Scientist: The target is a bacterial MmcQ-like protein.

Its sequence: MNTQQAKDLCNSFPAAVEALHGPPSNILTYTVGGKHFAWFKTSEPEQWRFSFRATPERFLELTGMPGVKPARFMARYHWVTIVNVRAFPEDYLRELVQWSYERALASLSKTRQRALLAAIQA

The starting nanobody, numbered sequentially along the chain: QVQLVQSGGGLVQAGGSLRLSCAASVRLYDILLMGWYRQAPGKQRELVADILLDGTLYYADSGKGRFTISRDNAKNTVYLQMNRLKPEDTAVYYCHAIVLSDDGRDAWGQGTQVTVSS

A model of the two together, with the target as the first chain:
Amino acid sequence: MNTQQAKDLCNSFPAAVEALHGPPSNILTYTVGGKHFAWFKTSEPEQWRFSFRATPERFLELTGMPGVKPARFMARYHWVTIVNVRAFPEDYLRELVQWSYERALASLSKTRQRALLAAIQA
Amino acid sequence: QVQLVQSGGGLVQAGGSLRLSCAASVRLYDILLMGWYRQAPGKQRELVADILLDGTLYYADSGKGRFTISRDNAKNTVYLQMNRLKPEDTAVYYCHAIVLSDDGRDAWGQGTQVTVSS
Repeated sequence: MNTQQAKDLCNSFPAAVEALHGPPSNILTYTVGGKHFAWFKTSEPEQWRFSFRATPERFLELTGMPGVKPARFMARYHWVTIVNVRAFPEDYLRELVQWSYERALASLSKTRQRALLAAIQA
Repeated sequence: QVQLVQSGGGLVQAGGSLRLSCAASVRLYDILLMGWYRQAPGKQRELVADILLDGTLYYADSGKGRFTISRDNAKNTVYLQMNRLKPEDTAVYYCHAIVLSDDGRDAWGQGTQVTVSS
């Protein structure tokens, strides 16, 4: 998938919020209930490199792949960075991002989860 | 530029407690990761504990069961509660923050000496 398709994927999740943080942050973030599940780098070098959270097991597998590295300072939290989403298998990327979203949602209280999902379905 | 101002620390006898504080010049919502490192004389700086913006915690083995990291968003402050201190905990303690950014911009506090006497 290309960068725009990856943005569309992140925006497709229930109650997902996109936020652009301009200079000096240069990051485009995706949250649910204030919890980050993905982001893009908006500036050079490696513009549009894509980061999200993985399971501990998948973190090890992913960071062994070409063009995938631990997200800076976030390795102990199992965040990975894909340098170029166009070079990554699309179906696998969808699965990985879905999991990162679900983990972020699950980290909220059940009352908060229900409130967010109910507001969207109205 | 994020500024981190540390307080707490000092001299304490073994078995005692100290609480370190680190106040940030920005809202903690603008900080992705914040925590504590320490450096004993002649040693490399080592991670002690940190807290991710989503509240996930990490503790290094050196302080397991004795140290607690916490945050107060209203005061833009992160705390390290250190209990049952040992002489081996003697070091300069540094607050560390990673700004909410992809490029890994970070800031360090000025350091505070913790000395644990036997």

All structures and binding outcomes here are computed, with no experimental backing.

The first trial is L52A. The binder's L52, in CDR2, packs against the target's M74 and Y77. What happens to binding?

Colleague: It is predicted to suffer badly, and no reliable pose emerges. Alanine presumably leaves too little side chain to cover those hydrophobic residues, at least in this setting.

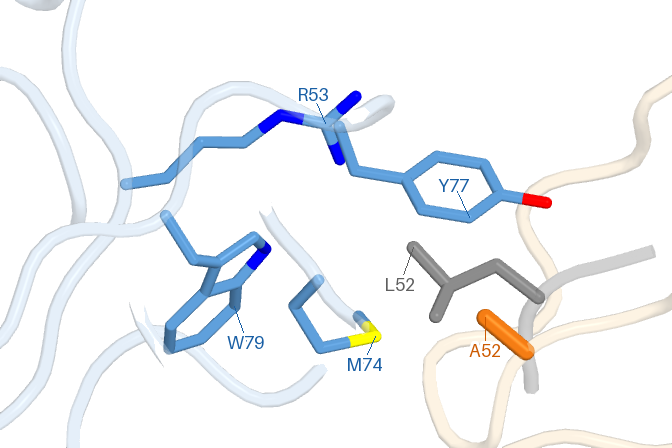
L52A near target M74 and Y77, with the old side chain gray, the new one orange and target residues blue. The close-ups each come from a single predicted structure, whose polar contacts are dashed; only those that persist from model to model count as bonds in the text.

Scientist: In CDR3, L100 hydrogen-bonds through its backbone to target S25, while D103 only brushes target K41, R49 and R72. Any benefit from L100G with D103L?

Colleague: None. The pair is a large predicted liability, and the binder's placement becomes uncertain. Glycine may loosen the loop, and leucine seems ill suited to basic neighbors, but the two effects can't be separated.

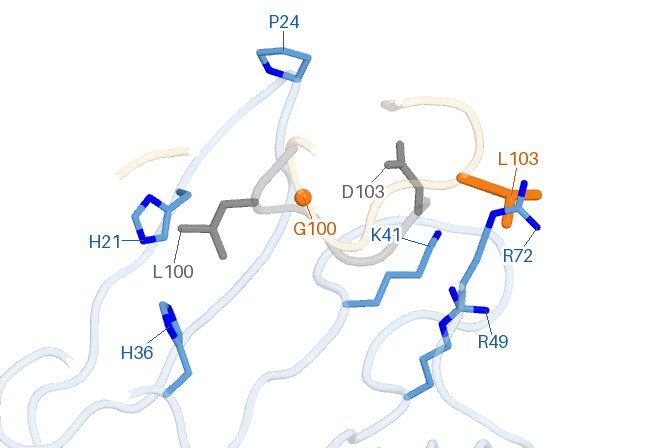
L100G and D103L laid onto the earlier pose, with target H36, K41, R49 and R72.

Scientist: Next come L52T and T56H, at two CDR2 residues that both lean on target Y77. Where does that variant stand against the reference, our best design so far?

Colleague: Far behind in predicted binding, with no dependable model of the complex. A smaller, more polar residue at 52 and a bulkier one at 56 could each disturb the fit around the tyrosine.

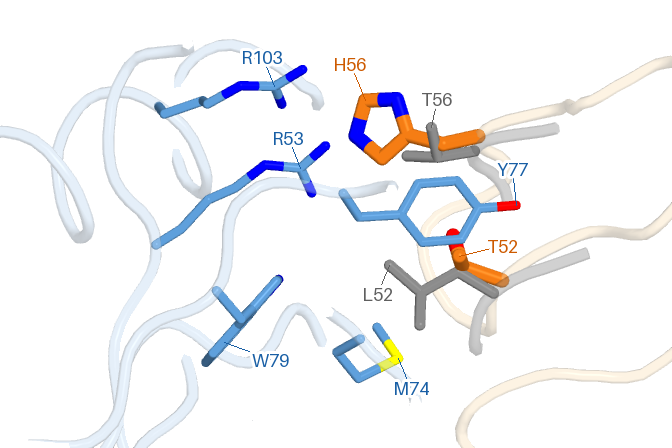
L52T and T56H with target M74, Y77 and R103.

Scientist: The binder's D102 forms a salt bridge and a backbone hydrogen bond with target R49, hydrogen-bonds to W39 and rests on K41. Its R105 lies against target P24 and bonds to that backbone. Does D102G with R105G gain or lose affinity?

Colleague: It loses predicted affinity. G102 only grazes target S25 and K41, and G105 makes no lasting contact. Two glycines may leave CDR3 too mobile, though neither can be blamed alone.

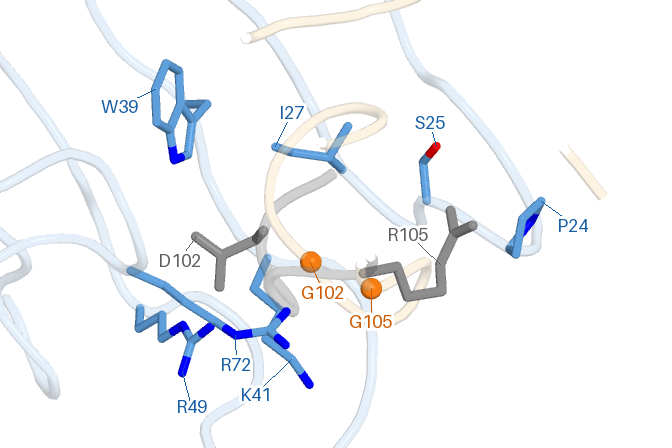
D102G and R105G with target P24, W39, K41 and R49.

Scientist: What do L52I and R105N do to binding? They replace the leucine on target M74 and Y77 and the arginine on P24.

Colleague: They impair it in the model. I52 keeps both packing partners, while N105 has no stable hold on the target. That points toward the missing arginine, although isoleucine's different shape could contribute.

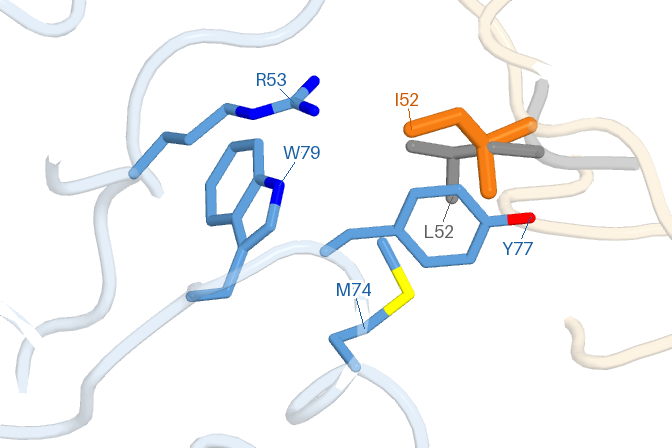
L52I with target M74 and Y77.

Scientist: D106, in CDR3, has only a glancing contact with target F73. Is there anything to gain from D106S?

Colleague: No, it carries a heavy predicted penalty, and no convincing pose remains. So faint a contact doesn't explain that. The acid might help hold the loop in shape.

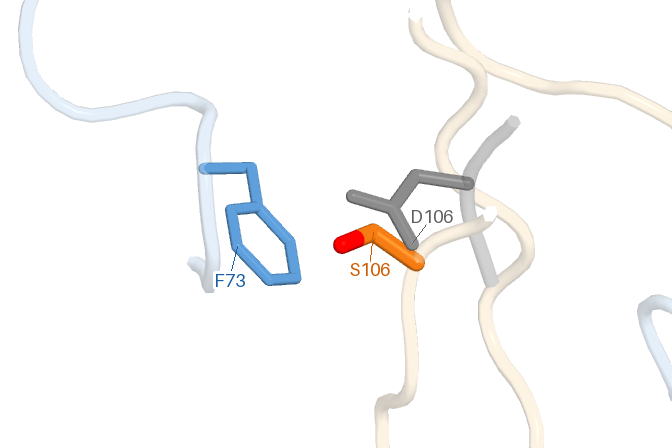
D106S beside target F73.

Scientist: I51, in CDR2, scarcely reaches target Y77. How does I51Y compare with the reference?

Colleague: Its predicted binding falls far behind, and the model can't place it with confidence. This position usually faces a nanobody's core, so a tyrosine may distort CDR2 from within.

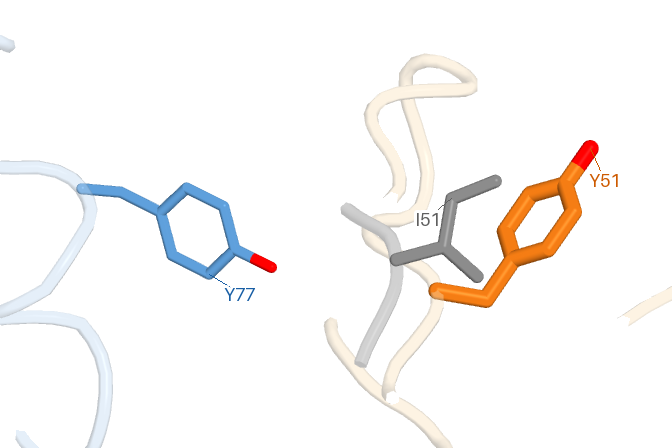
I51Y beside target Y77.

Scientist: Back to the binder's D102, with its links to target W39, K41 and R49. Does D102T raise or lower affinity?

Colleague: It lowers computed affinity. T102 packs on target I27 and K41 and keeps the backbone bond to R49, but the salt bridge and W39 bond go, as does the bond from binder R105 to P24. Threonine's branched side chain may suit this turn poorly.

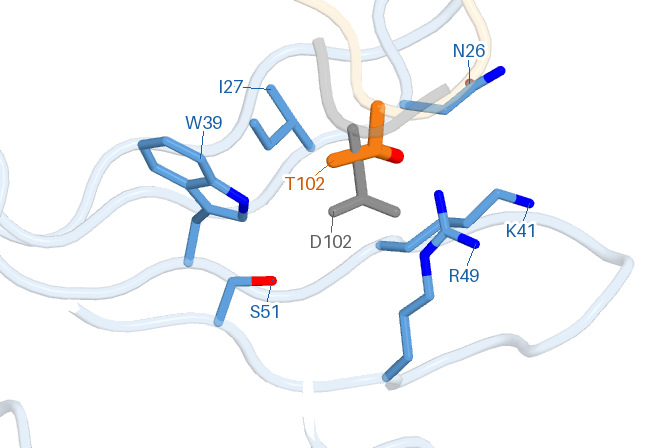
D102T with target I27, W39, K41 and R49.

Scientist: And D103E, lengthening the CDR3 acid at the fringe of target K41, R49 and R72?

Colleague: No real effect on predicted binding. E103 makes a salt bridge to K41 and a backbone bond to R72. Elsewhere contacts are traded: binder L100 gains packing on target W39 but loses its S25 bond, and R105 loses its bond to P24. The changes seem to cancel, and the reference stays.

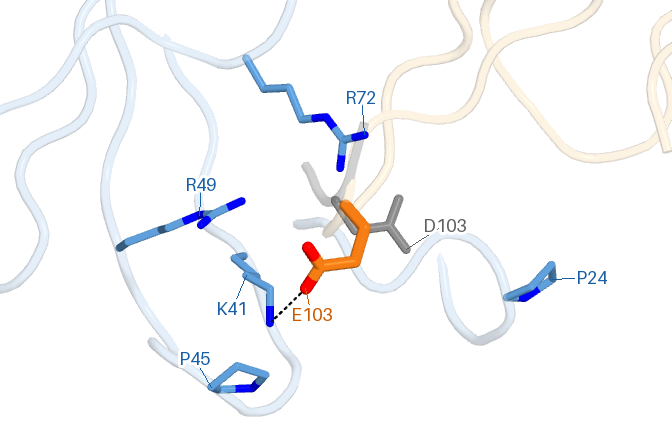
D103E with target K41, R49 and R72.

Scientist: D54, in CDR2, forms a salt bridge with target R53, and also packs on K35 and bonds to it through the backbone. Does D54Q help?

Colleague: No. It is expected to bind far more weakly, and its docking is unresolved. Glutamine is neutral and longer, so it probably can't replace a short acid between two basic residues.

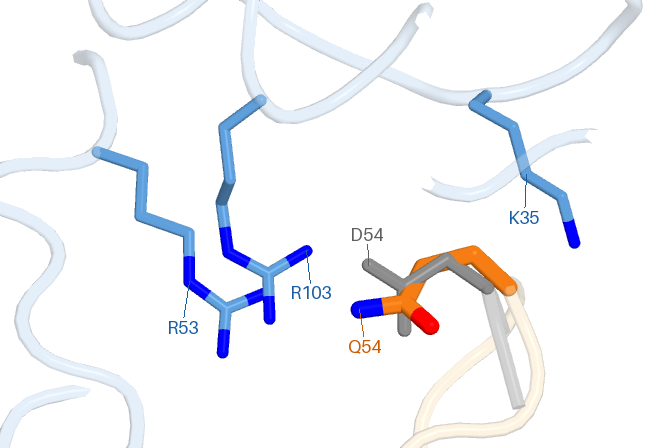
D54Q laid onto the earlier pose, with target K35, R53 and R103.

Scientist: R105K keeps the charge of the binder arginine that rests on target P24 and bonds to its backbone. Where does it land?

Colleague: Behind the reference in predicted binding. K105 finds no persistent partner, just like glycine and asparagine there. Charge alone seems insufficient, and arginine's flat, hydrogen-bonding tip may be what suits this spot.

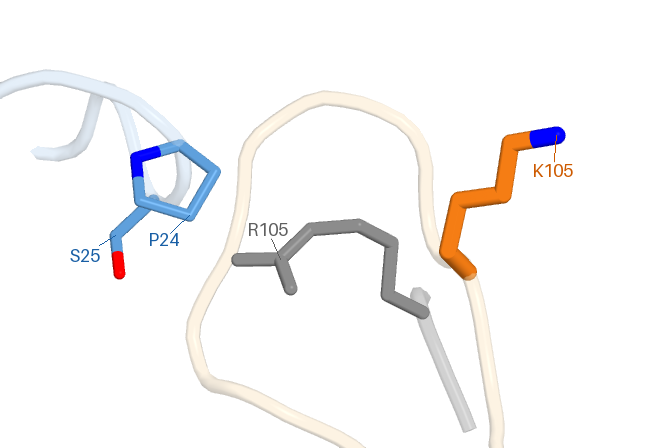
R105K with target P24 and S25.

Scientist: Now L52A comes with D102G, removing the leucine on target M74 and Y77 and the acid that meets W39, K41 and R49. Is affinity lost or gained?

Colleague: Neither, by prediction, so the reference is unchanged. That is striking, given how L52A fares alone. A52 only skims Y77, but G102 bonds backbone to backbone with target S25 and keeps the backbone bond to R49, while binder D103 settles against K41. Glycine apparently compensates, perhaps by letting CDR3 sit closer.

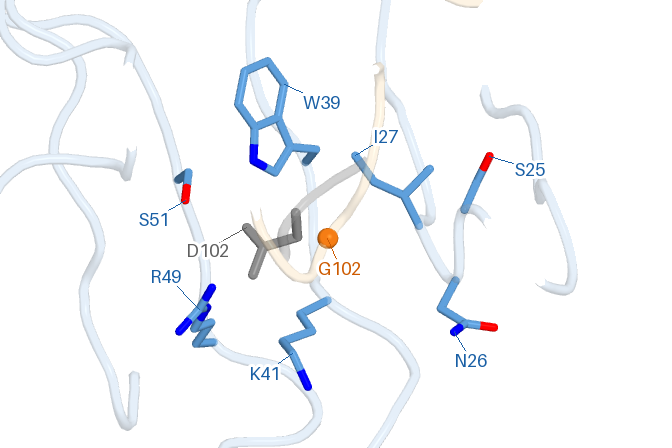
D102G with target S25, W39, K41 and R49.

Scientist: The same D102G, at the acid paired with target R49, now joins D106E, at the acid just beside target F73. What is the effect on binding?

Colleague: A predicted improvement, and this becomes the reference. G102 again bonds through its backbone to S25 and R49, while E106 remains marginal to F73. Those main-chain bonds may outweigh the lost salt bridge when R105 is retained, but this trial doesn't separate the two substitutions.

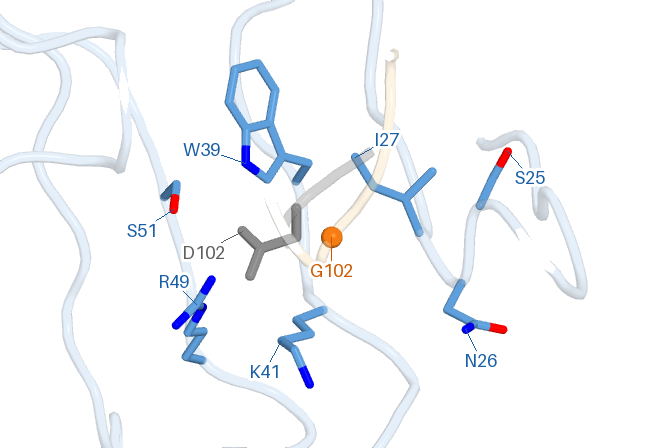
D102G with target S25, I27, W39 and R49.

Scientist: On that background, consider L57A and G104N. L57, in CDR2, hardly meets target Y77, and G104, in CDR3, is only just in reach of target R72 and F73. Any benefit?

Colleague: Yes, a large predicted one, and both carry forward. A57 stays peripheral, but N104 packs on R72 and hydrogen-bonds with it, using both its own backbone and the arginine's. Binder D54 adds a salt bridge to target R103, and L33 takes over from L52 on M74. The new grip on R72 is the likelier cause, though L57A may contribute.

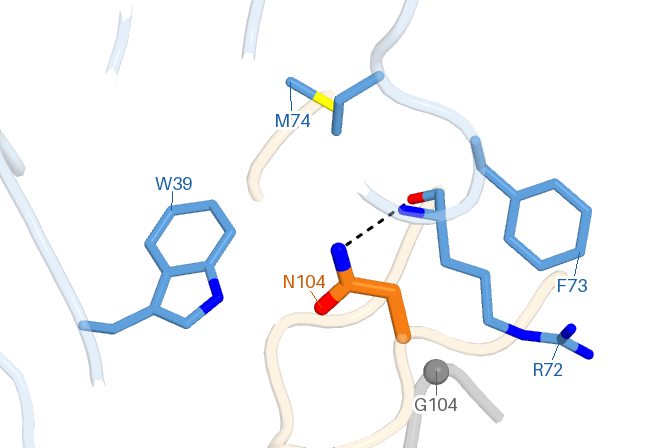
G104N with target R72, F73 and M74.

Scientist: L53, in CDR2, now holds target K35 through a backbone hydrogen bond. Where does L53E stand?

Colleague: Ahead in predicted binding, making it the new reference. E53 packs along target K35 and H36 and hydrogen-bonds to both the side chain and backbone of H36. Glutamate offers acceptors that leucine lacks, and its charge probably suits the neighboring lysine.

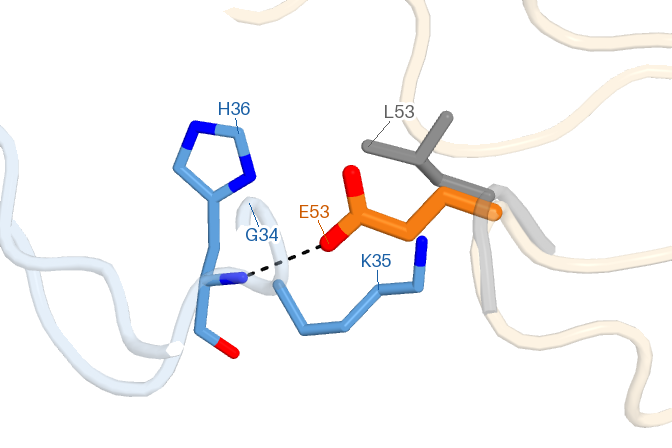
L53E with target G34, K35 and H36.

Scientist: In this reference, binder D103 forms salt bridges with target K41 and R49, and N104 grips target R72. Does swapping them, D103N with N104D, strengthen or weaken binding?

Colleague: It weakens it in the model. N103 is only loosely near the basic residues, and D104 rests on target F73 instead of bonding to R72. Net charge is unchanged, so the acid's exact placement seems to matter.

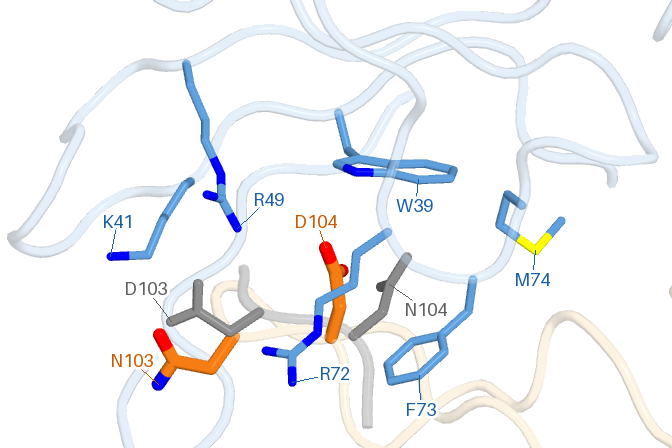
N104D and D103N with target K41, R49, R72 and F73.

Scientist: I98, in CDR3, packs against target F73 and M74, and D103 has those two salt bridges. What about I98R with D103S?

Colleague: Predicted binding drops sharply. R98 keeps only F73, and S103 trades the salt bridges for a bond to the backbone of target P24. Binder N104 also loses its backbone bond to R72. Removing an acid and adding a base probably works against so positive a surface, though their shares are unknown.

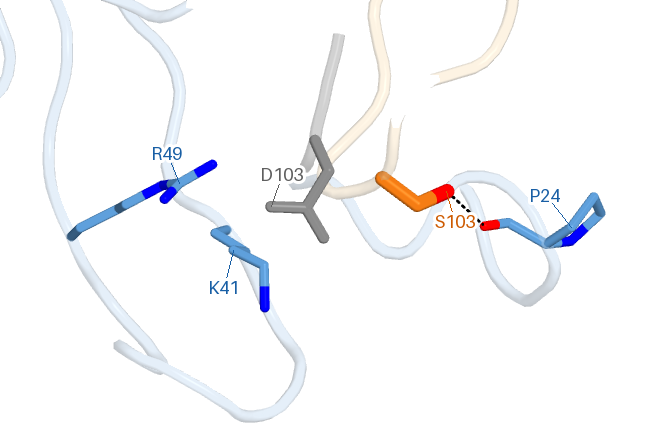
D103S with target P24, K41 and R49.

Scientist: Binder E53 engages target K35 and H36, and L100 now nestles against target I27, H36 and W39. Is there any advantage in E53D with L100P?

Colleague: None, it is a severe predicted setback. D53 still hydrogen-bonds to both partners but no longer packs on them. P100 makes only faint contacts, and in CDR1, Y29 lets go of target P24 and D30 of H36. Proline may both empty a hydrophobic site and bend the loop, but it isn't tested alone.

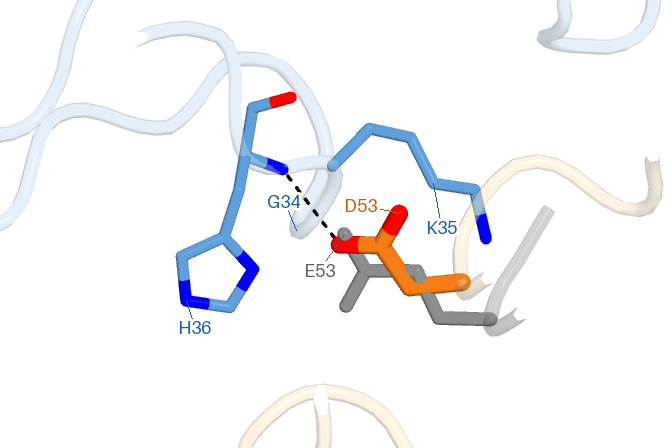
E53D with target G34, K35 and H36.

Scientist: Then there is I51E with E53D, changing the CDR2 isoleucine at the edge of target Y77 and the glutamate on K35 and H36. How does that variant compare?

Colleague: It trails the reference in predicted binding. E51 remains distant from Y77. D53 bonds to K35 and H36 but loses the packing and the bond to H36's backbone, and the CDR1 contacts thin out again. The shorter acid, a charge facing the binder's core, or both could be responsible.

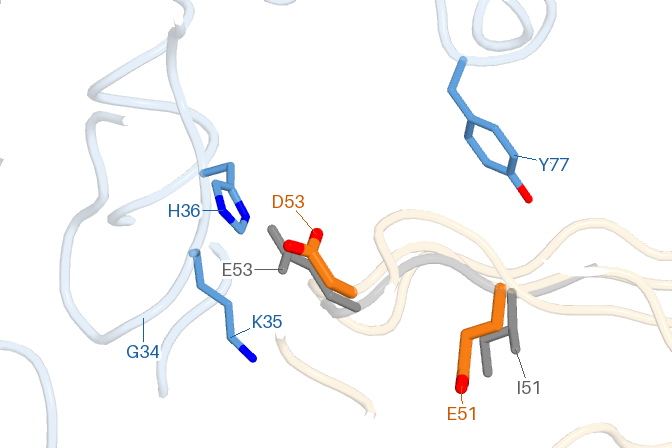
E53D and I51E with target K35, H36 and Y77.

Scientist: Which design is best overall?

Colleague: The one carrying L53E, L57A, D102G, G104N and D106E. Its interface is modelled with confidence, and its predicted binding is far better than the starting design's.

Its sequence: QVQLVQSGGGLVQAGGSLRLSCAASVRLYDILLMGWYRQAPGKQRELVADILEDGTAYYADSGKGRFTISRDNAKNTVYLQMNRLKPEDTAVYYCHAIVLSGDNREAWGQGTQVTVSS

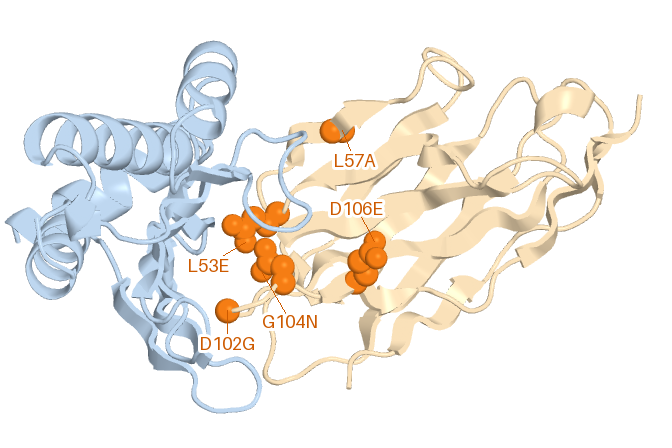
The final complex, with the target pale blue, the binder pale orange and side chains that differ from the start as orange spheres.

Scientist: So what does this target want from a binder?

Colleague: The predictions favor hydrophobic packing surrounded by well-placed acids. Binder L32, L33, L52, I98 and L100 together cover target I27, W39, F73, M74 and Y77. Around them, binder D50 pairs with target R76, D54 with R53 and R103, and D103 with K41 and R49, while a glutamate at 53 reaches H36. In CDR3, the favored combination is glycine at 102, whose backbone meets target S25 and R49, asparagine at 104 for target R72, arginine at 105 and an acid at 106.

The predictions argue against neutralizing binder position 54, 103 or 106, shrinking L52 without compensation, or replacing I51, despite its slight contact. Arginine at 98 and glycine or proline at 100 also look unfavorable, though that evidence comes only from paired substitutions.